A site that mixes charged side chains with greasy ones sets a binder an awkward problem: it has to cover the nonpolar surface without stranding a charge away from water. The target here, a NUDIX domain-containing protein from Actinomycetes, presented such a mixture across its strands, loops and helices. Structures and effects on binding were all computed, not measured.

The target sequence: MSTPHRPSARVLLVDEQDRLLLFLDGLKEKFWLTPGGGIDPGETVEEAALRELREETGLIVAPDSLGAVVATTSGYYLADWDGVIRSATDTYFFVRTAHFTPDTSGFTDYERETVQEHRWWTPAEIADAPPSVVPWGLAGLLPGLLAGRMPAAPVALPWHHPGVTP

The starting nanobody: QVQLVETGGGLVQPGGSLRLSCTASGFTFSDSNMHWVRQAPGKGLEWLSGIDGDTGETFYADSVKGRFTISRDNAKNTLYLQMNSLQPDDTAVYFCAKIVDVSHYPGLTYWGQGTQVTVSS

Structure prediction before any mutation:
């Protein structure tokens, strides 16, 4: 019996002061998450990344500015909406922008309910980030990206909890 | 840091019963959505049962409905799975799981290490 797969596209979005945009999301437990979300049917991972940036922040990025994939994560999750266990792969792009205040007017009703705030995190803050900042392993990845050293292949980052792996 | 530790697995004869426990720490247990999941040898993960943190409502997969009962003891930070009428097909590693409700990330989930249940004829 094969496990259904749910891919996602996410963006490490940094401003000209090397600060990373994260959203604080959750009702009970809260996590700092990158812009991003699930890939729609018929959509490429690049198209999903561009769409999610527009929807969640208002930022319009030219497709050729998206660059290569810099990191992936993969693991298993239990979907709360239907009780189905899925495997997941998150694909991360790295994008530079001028600093801005995210336009969250495009949030869905669910996003408005769960997303509490946004924050542009400094590199020092990311270096000491608590486990509530996802993806894990960002402290090891980000300095190279900020210095312009792109990995030769996407870096596999830890799934956000220990234990069961794909 | 979230920890989930399953205990209570073991060897049991067909038709027998076991009670699994999952001791939780590192979060507010009393209002958390909690679940049981299993993985049979050579198979994928199978969701079995859940209990809603806010309402206490319980849910079951068809494969276990009527035989398994999820419950919890908030004073002990412990989730339970009472398993009755066990059959060889119930042989698996059993995990407890905690779901986090977020909109920007599909299914943030914490898993325990699992406990082995073996039903031997």
């Amino acid at each position: 019996m094969s496990t259904p797969h749910r891919p996602s596209a996410r963006v490490l979005l940094v401003d000209e002061q090397d600060r990373l945009l994260l959203f604080l999301d959750g009702l009970k437990e809260k996590f700092w998450l990158t812009p991003g979300g699930g890939i729609d049917p018929g959509e490429t991972v690049e198209e999903a990344a561009l769409r999610e940036l527009r929807e969640e922040t208002g930022l319009i990025v030219a497709p050729d500015s998206l660059g290569a994939v810099v990191a992936t994560t993969s693991g298993y999750y239990l979907a709360d909406w239907d009780g189905v266990i899925r495997s997941a792969t998150d694909t991360y792009f790295f994008v530079r922008t001028a600093h801005f205040t995210p336009d969250t007017s495009g949030f869905t009703d669910y996003e408005r309910e769960t997303v509490q705030e946004h924050r542009w995190w400094t590199p020092a803050e990311i270096a000491d980030a608590p486990p509530s900042v996802v993806p894990w392993g960002l402290a090891g990845l980000l300095p190279g990206l900020l210095a312009g050293r792109m990995p030769a292949a996407p870096v596999a980052l830890p799934w956000h909890h220990p234990g069961v792996t794909p | 840091q979230v920890q989930l530790v399953e205990t209570g697995g073991g060897l049991v004869q067909p038709g027998g019963s076991l009670r699994l426990s999952c001791t939780a720490s590192g979060f507010t247990f009393s209002d958390s959505n909690m679940h049981w999941v299993r993985q049979a040898p050579g198979k994928g993960l199978e969701w079995l049962s859940g209990i809603d943190g806010d309402t206490g409502e319980t849910f079951y997969a068809d494969s276990v409905k009527g035989r398994f009962t999820i419950s919890r003891d908030n004073a002990k930070n412990t989730l339970y799975l009472q398993m009755n009428s066990l059959q060889p097909d119930d042989t698996a590693v059993y995990f407890c799981a905690k779901i986090v409700d977020v909109s920007h990330y599909p299914g943030l989930t914490y898993w325990g290490q699992g406990t082995q249940v073996t039903v031997s004829s």

Numbering runs sequentially along each chain, not by an antibody scheme. At the start, the binder's CDR3 loop reached the target's R10, D25 and D90, while its framework rested against the target's Y76, L78 and I85. A script made each mutant from the template, meaning the best design up to that point.

Judged against the template, L108->Q weakened predicted binding. This CDR3 leucine had rested against the target's F31 and H160, and the mutant could not be placed with confidence. A polar amide was probably a poor partner for those rings.

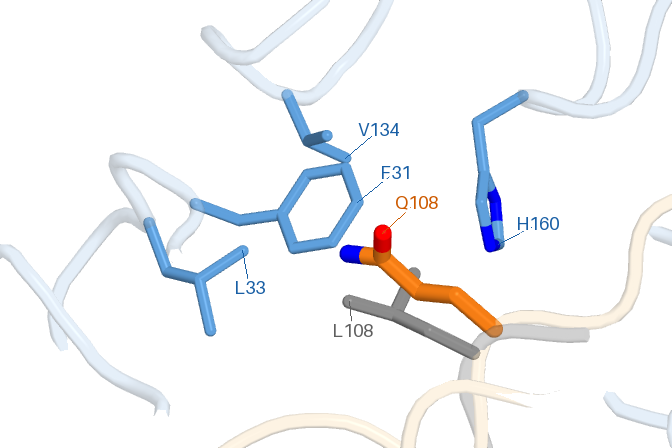
L108->Q near target F31, L33, V134 and H160, with the old side chain gray, the new one orange and target residues blue. The close-ups each come from a single predicted structure, whose polar contacts are dashed; the text goes by what most predictions agree on, which may be fewer bonds.

For Y105->H/L108->M, the computed verdict was a roughly equivalent binder. In CDR3, histidine still touched the target's R10 and L33 but gave up tyrosine's hydrogen bond to D90 and its packing with V134 and W159. Methionine kept leucine's partners, and the binder's G107 gained a backbone hydrogen bond to target H160, perhaps offsetting the losses. The template stayed.

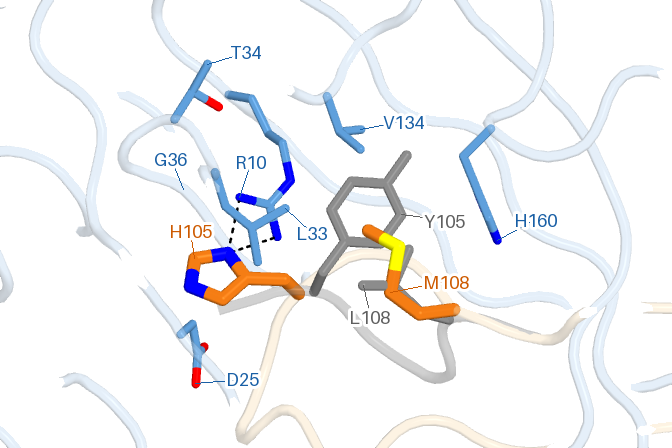
Y105->H/L108->M among target residues including R10, L33, V134 and H160.

The H35->G/T109->L mutant was predicted to bind less well than the template. H35 in CDR1 had touched target L78, while T109 in CDR3 had hydrogen-bonded to that residue's backbone. No reliable pose emerged. Glycine removes a side chain and leucine removes a hydroxyl, so either could have been responsible.

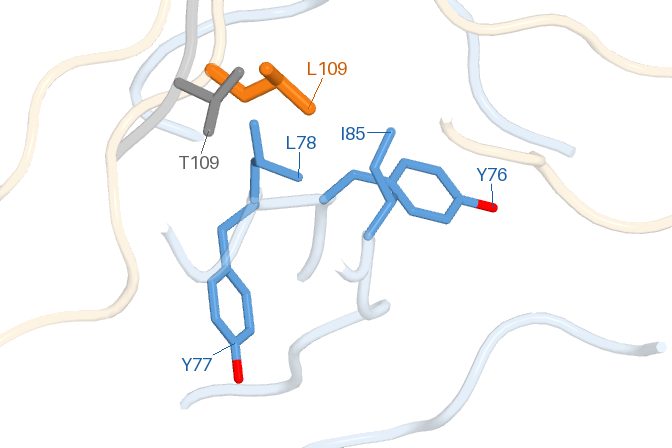
T109->L beside target Y76, Y77, L78 and I85.

Relative to the template, K98->S/T109->H diminished modelled binding. K98, at the base of CDR3, had formed a salt bridge with target E29, which serine cannot replace. Histidine also put a ring where threonine had fitted against the target's Y77 and L78. The resulting complex was too uncertain to interpret.

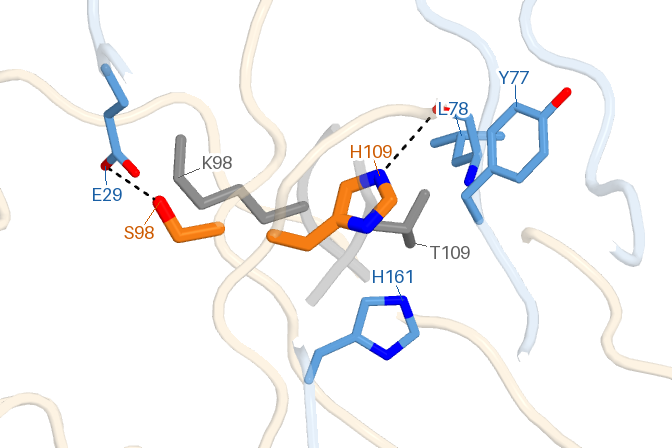
K98->S/T109->H with target E29, Y77, L78 and H161.

The prediction for S103->D/Y105->G was an impaired binder. S103 in CDR3 had hydrogen-bonded to the target's D25 and T114 and lay against E111, so aspartate may have met repulsion from the acids. Glycine meanwhile removed the side chain that reached target D90. With no dependable pose, both explanations remained plausible.

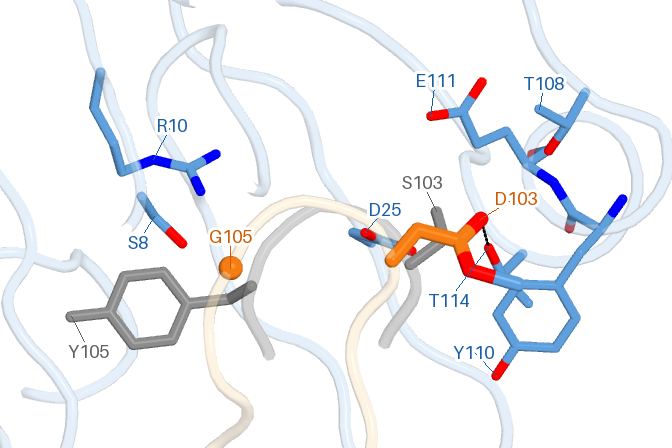
S103->D/Y105->G near target R10, D25, E111 and T114.

I99->R/L108->M gave a better predicted binder than the template. In CDR3, isoleucine had simply lain against the target's L78 and D80, whereas arginine hydrogen-bonded to the backbone of L78 and A79. Methionine preserved contact with target F31 and H160, and the binder's N33, H35 and F59 came to touch target W81. The new hydrogen bonds offered a reasonable explanation, although neither change was tested alone. Both entered the template.

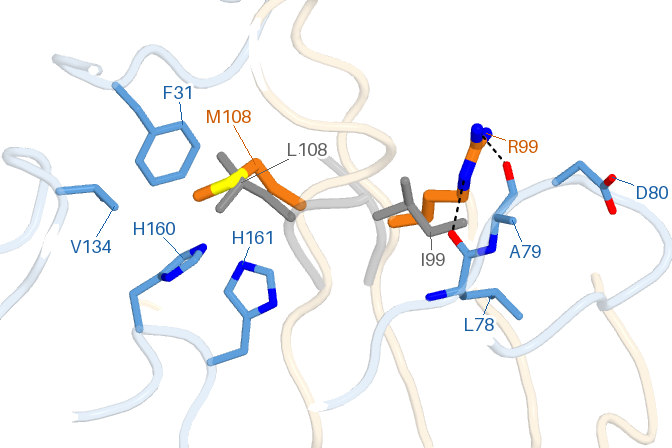
I99->R/L108->M with target F31, L78, A79, D80 and H160.

Compared with this template, N33->D/H104->L improved predicted binding. In CDR3, leucine gave up histidine's side-chain hydrogen bonds to target D25 and E56, but retained the backbone bonds to R10 and D25 and nestled against F23, E111 and V115. This pocket may favor nonpolar bulk despite its acids. In CDR1, D33 lost steady contact with target W81, leaving its contribution unclear. Both changes were kept.

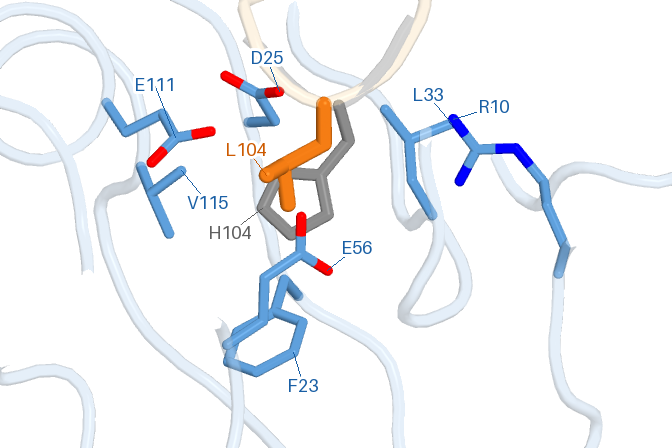
H104->L amid target R10, F23, D25, E56, E111 and V115.

For T109->N, the computed verdict was an improved binder. Asparagine preserved the contact with target Y77 and the hydrogen bond to the L78 backbone, and added packing against L78, though a backbone bond to H161 disappeared. The binder's M108 also reached target V134. The amide may simply have fitted this strand better, and it joined the template.

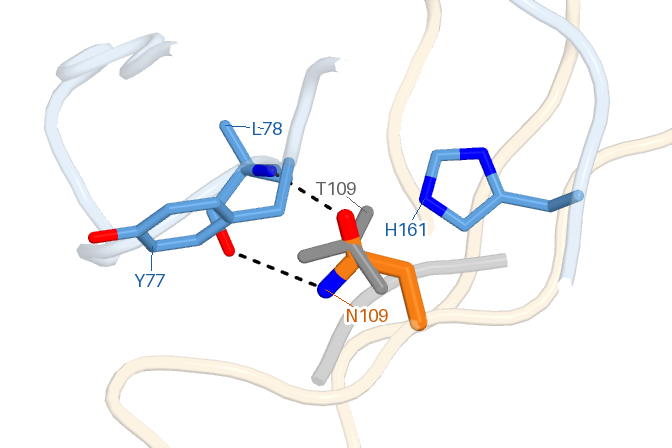
T109->N alongside target Y77, L78 and H161.

The D31->E mutant was expected to bind about as well as the template. This CDR1 position traded a backbone hydrogen bond to target K28 for a salt bridge with the same lysine. Charge and partner were conserved, which may explain the even result. Aspartate stayed.

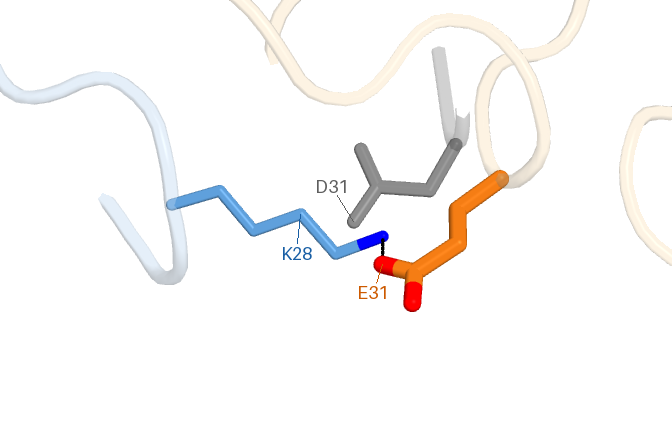
D31->E next to target K28.

Set against the template, D33->N/S103->T reduced predicted binding. Asparagine did not hold aspartate's contact with target W81. Threonine kept serine's hydrogen bonds and added packing against target T114, but the neighboring binder residue L104 lost touch with target E56. The extra methyl might have nudged the loop, though its effect was not isolated.

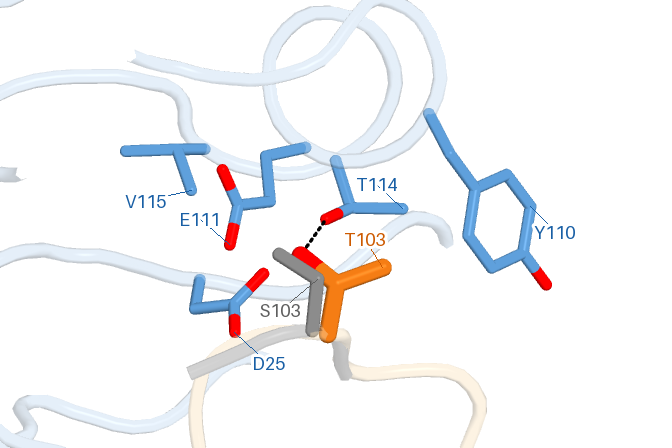
S103->T with target D25, Y110, E111 and T114.

V100->I/S103->Q came out as an impaired binder in the prediction. In CDR3, isoleucine met the target's E29 and F31 just as valine had. Glutamine touched target T114 but lacked serine's hydrogen bond to it, suggesting that a short hydroxyl side chain was better positioned there.

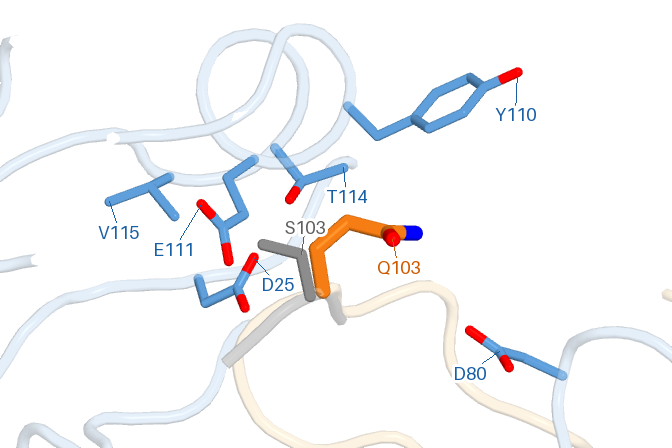
S103->Q near target D25, Y110, E111 and T114.

Judged against the template, D31->K/H35->M greatly diminished modelled binding. Lysine brought a positive charge toward target K28, lost the backbone hydrogen bond and only grazed that residue. Methionine retained histidine's contact with target L78 but not W81, and the binder's R99 lost packing with target L78 and D80. Repulsion and poorer packing could both have contributed.

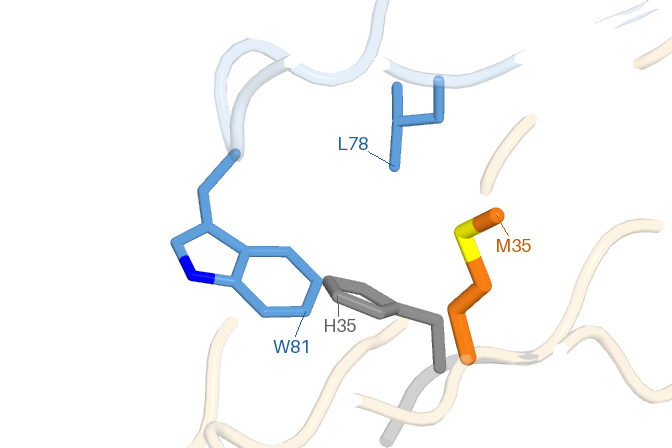
H35->M beside target L78 and W81.

For D101->L/L104->N, the computed verdict was a severely impaired binder. D101 in CDR3 had only brushed the target, whereas L104 had been tucked against residues including target F23 and V115. Losing that nonpolar packing was a plausible cause, but there was no trustworthy pose, and the change at 101 might also have disturbed the loop.

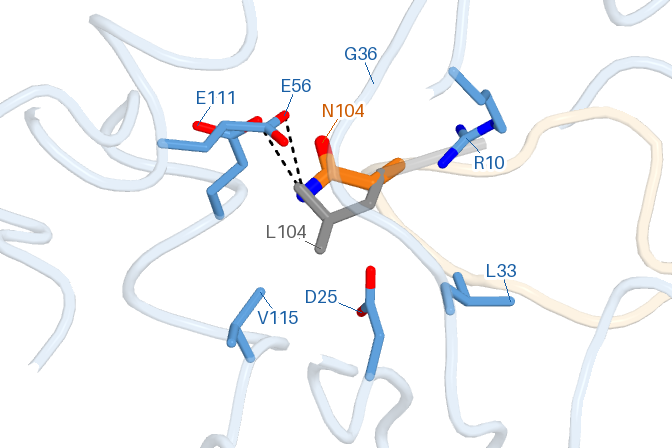
L104->N among target R10, D25, E56, E111 and V115.

The V102->T/Y105->H mutant was predicted to bind better than the template. In CDR3, threonine stayed against target D25 and let go of L33. Histidine lost tyrosine's contact with target W159 but kept R10 and, this time, the hydrogen bond to D90. The binder's G107 also gained a backbone bond to target H160. Histidine's different behavior in the earlier mutant suggested that its fit depended on the surrounding loop. Both changes were carried forward.

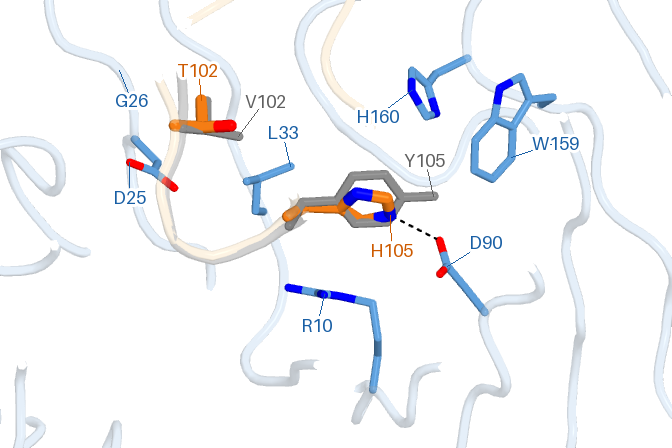
V102->T/Y105->H with target R10, D25, L33, D90, W159 and H160.

Relative to the updated template, S103->W/N109->F sharply weakened predicted binding. Tryptophan exchanged the hydrogen bond to target T114 for one to E111. Phenylalanine spread across the target's Y76, Y77 and L78 but lost the bond to the L78 backbone. The binder's D31 also lost a salt bridge with target K28, hinting that the bulky rings had shifted the wider interface.

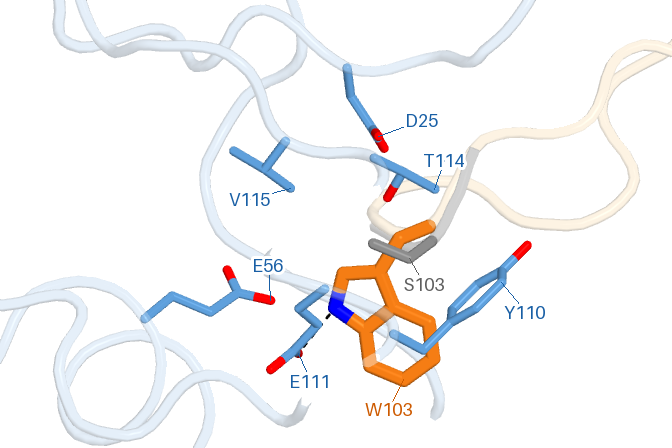
S103->W near target D25, Y110, E111, T114 and V115.

The prediction for D33->N/N109->T, which restored both starting residues, was a much poorer binder. N33 touched target W81, and threonine kept the bond to the target's L78 backbone while adding a backbone bond to H160. The binder's P106 and M108 lost target Y77 and V134, respectively. These contacts did not explain so large a drop, though its direction agreed with the earlier preference for asparagine at 109.

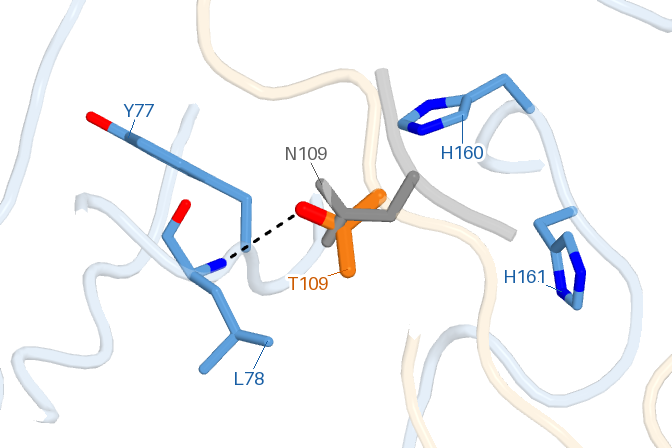
N109->T alongside target Y77, L78, H160 and H161.

D101->T made a worse predicted binder than the template. Threonine retained both the packing and the backbone-to-backbone hydrogen bond with target L27, so the local contacts offered no explanation. Aspartate's charge or its influence on loop shape may have mattered.

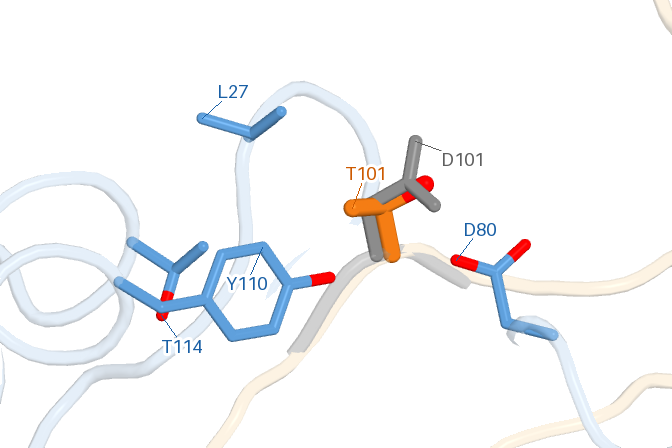
D101->T with target L27, D80, Y110 and T114.

Compared with the template, L104->R/N109->S greatly reduced computed binding. Arginine formed a salt bridge with target E56 and a hydrogen bond to the T34 backbone, but also sat close to the target's positively charged R10. Serine kept the bond to the target's L78 backbone while losing the packing against that residue. Repulsion and looser packing may have outweighed the new polar contacts.

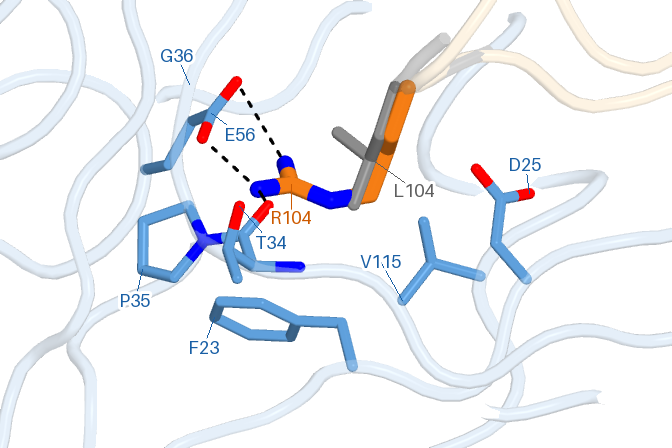
L104->R amid target F23, D25, T34, E56 and V115.

The best design overall therefore carried N33->D/I99->R/V102->T/H104->L/Y105->H/L108->M/T109->N. It was predicted to bind far better than the starting nanobody, with moderate confidence in the modelled interface.

The final sequence: QVQLVETGGGLVQPGGSLRLSCTASGFTFSDSDMHWVRQAPGKGLEWLSGIDGDTGETFYADSVKGRFTISRDNAKNTLYLQMNSLQPDDTAVYFCAKRVDTSLHPGMNYWGQGTQVTVSS

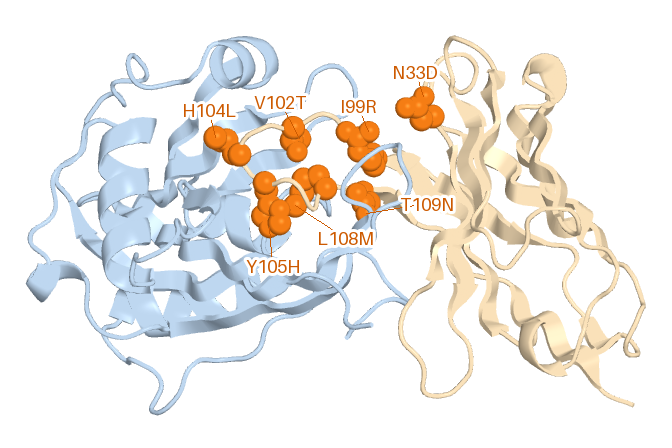
The final complex, with the target pale blue, the binder pale orange and side chains that differ from the start as orange spheres.

The predictions favored a binder whose CDR3 carried the interface, combining backbone hydrogen bonds with closely fitted side chains. That meant a small serine at 103 reaching target T114, a nonpolar leucine at 104 against target F23 and V115, and a ring at 105 able to hydrogen-bond to target D90. Position 108 suited a nonpolar side chain beside target F31, and 109 suited asparagine along the target's L78 backbone, the only gain traced to a single change. Around these, the preferred design set D31 and K98 opposite target K28 and E29, placed H35 and R99 against the target's stretch from L78 to W81, and kept D33, D101 and T102. Nonpolar framework residues covered target Y76 and I85.

The predictions disfavored glutamine at 108 and threonine at 101. Less certainly, because the changes came in pairs, they also argued against anything larger than serine at 103, asparagine at 104, bulky residues at 109, replacing H35 or D33, and positive charges placed near the target's K28 or R10.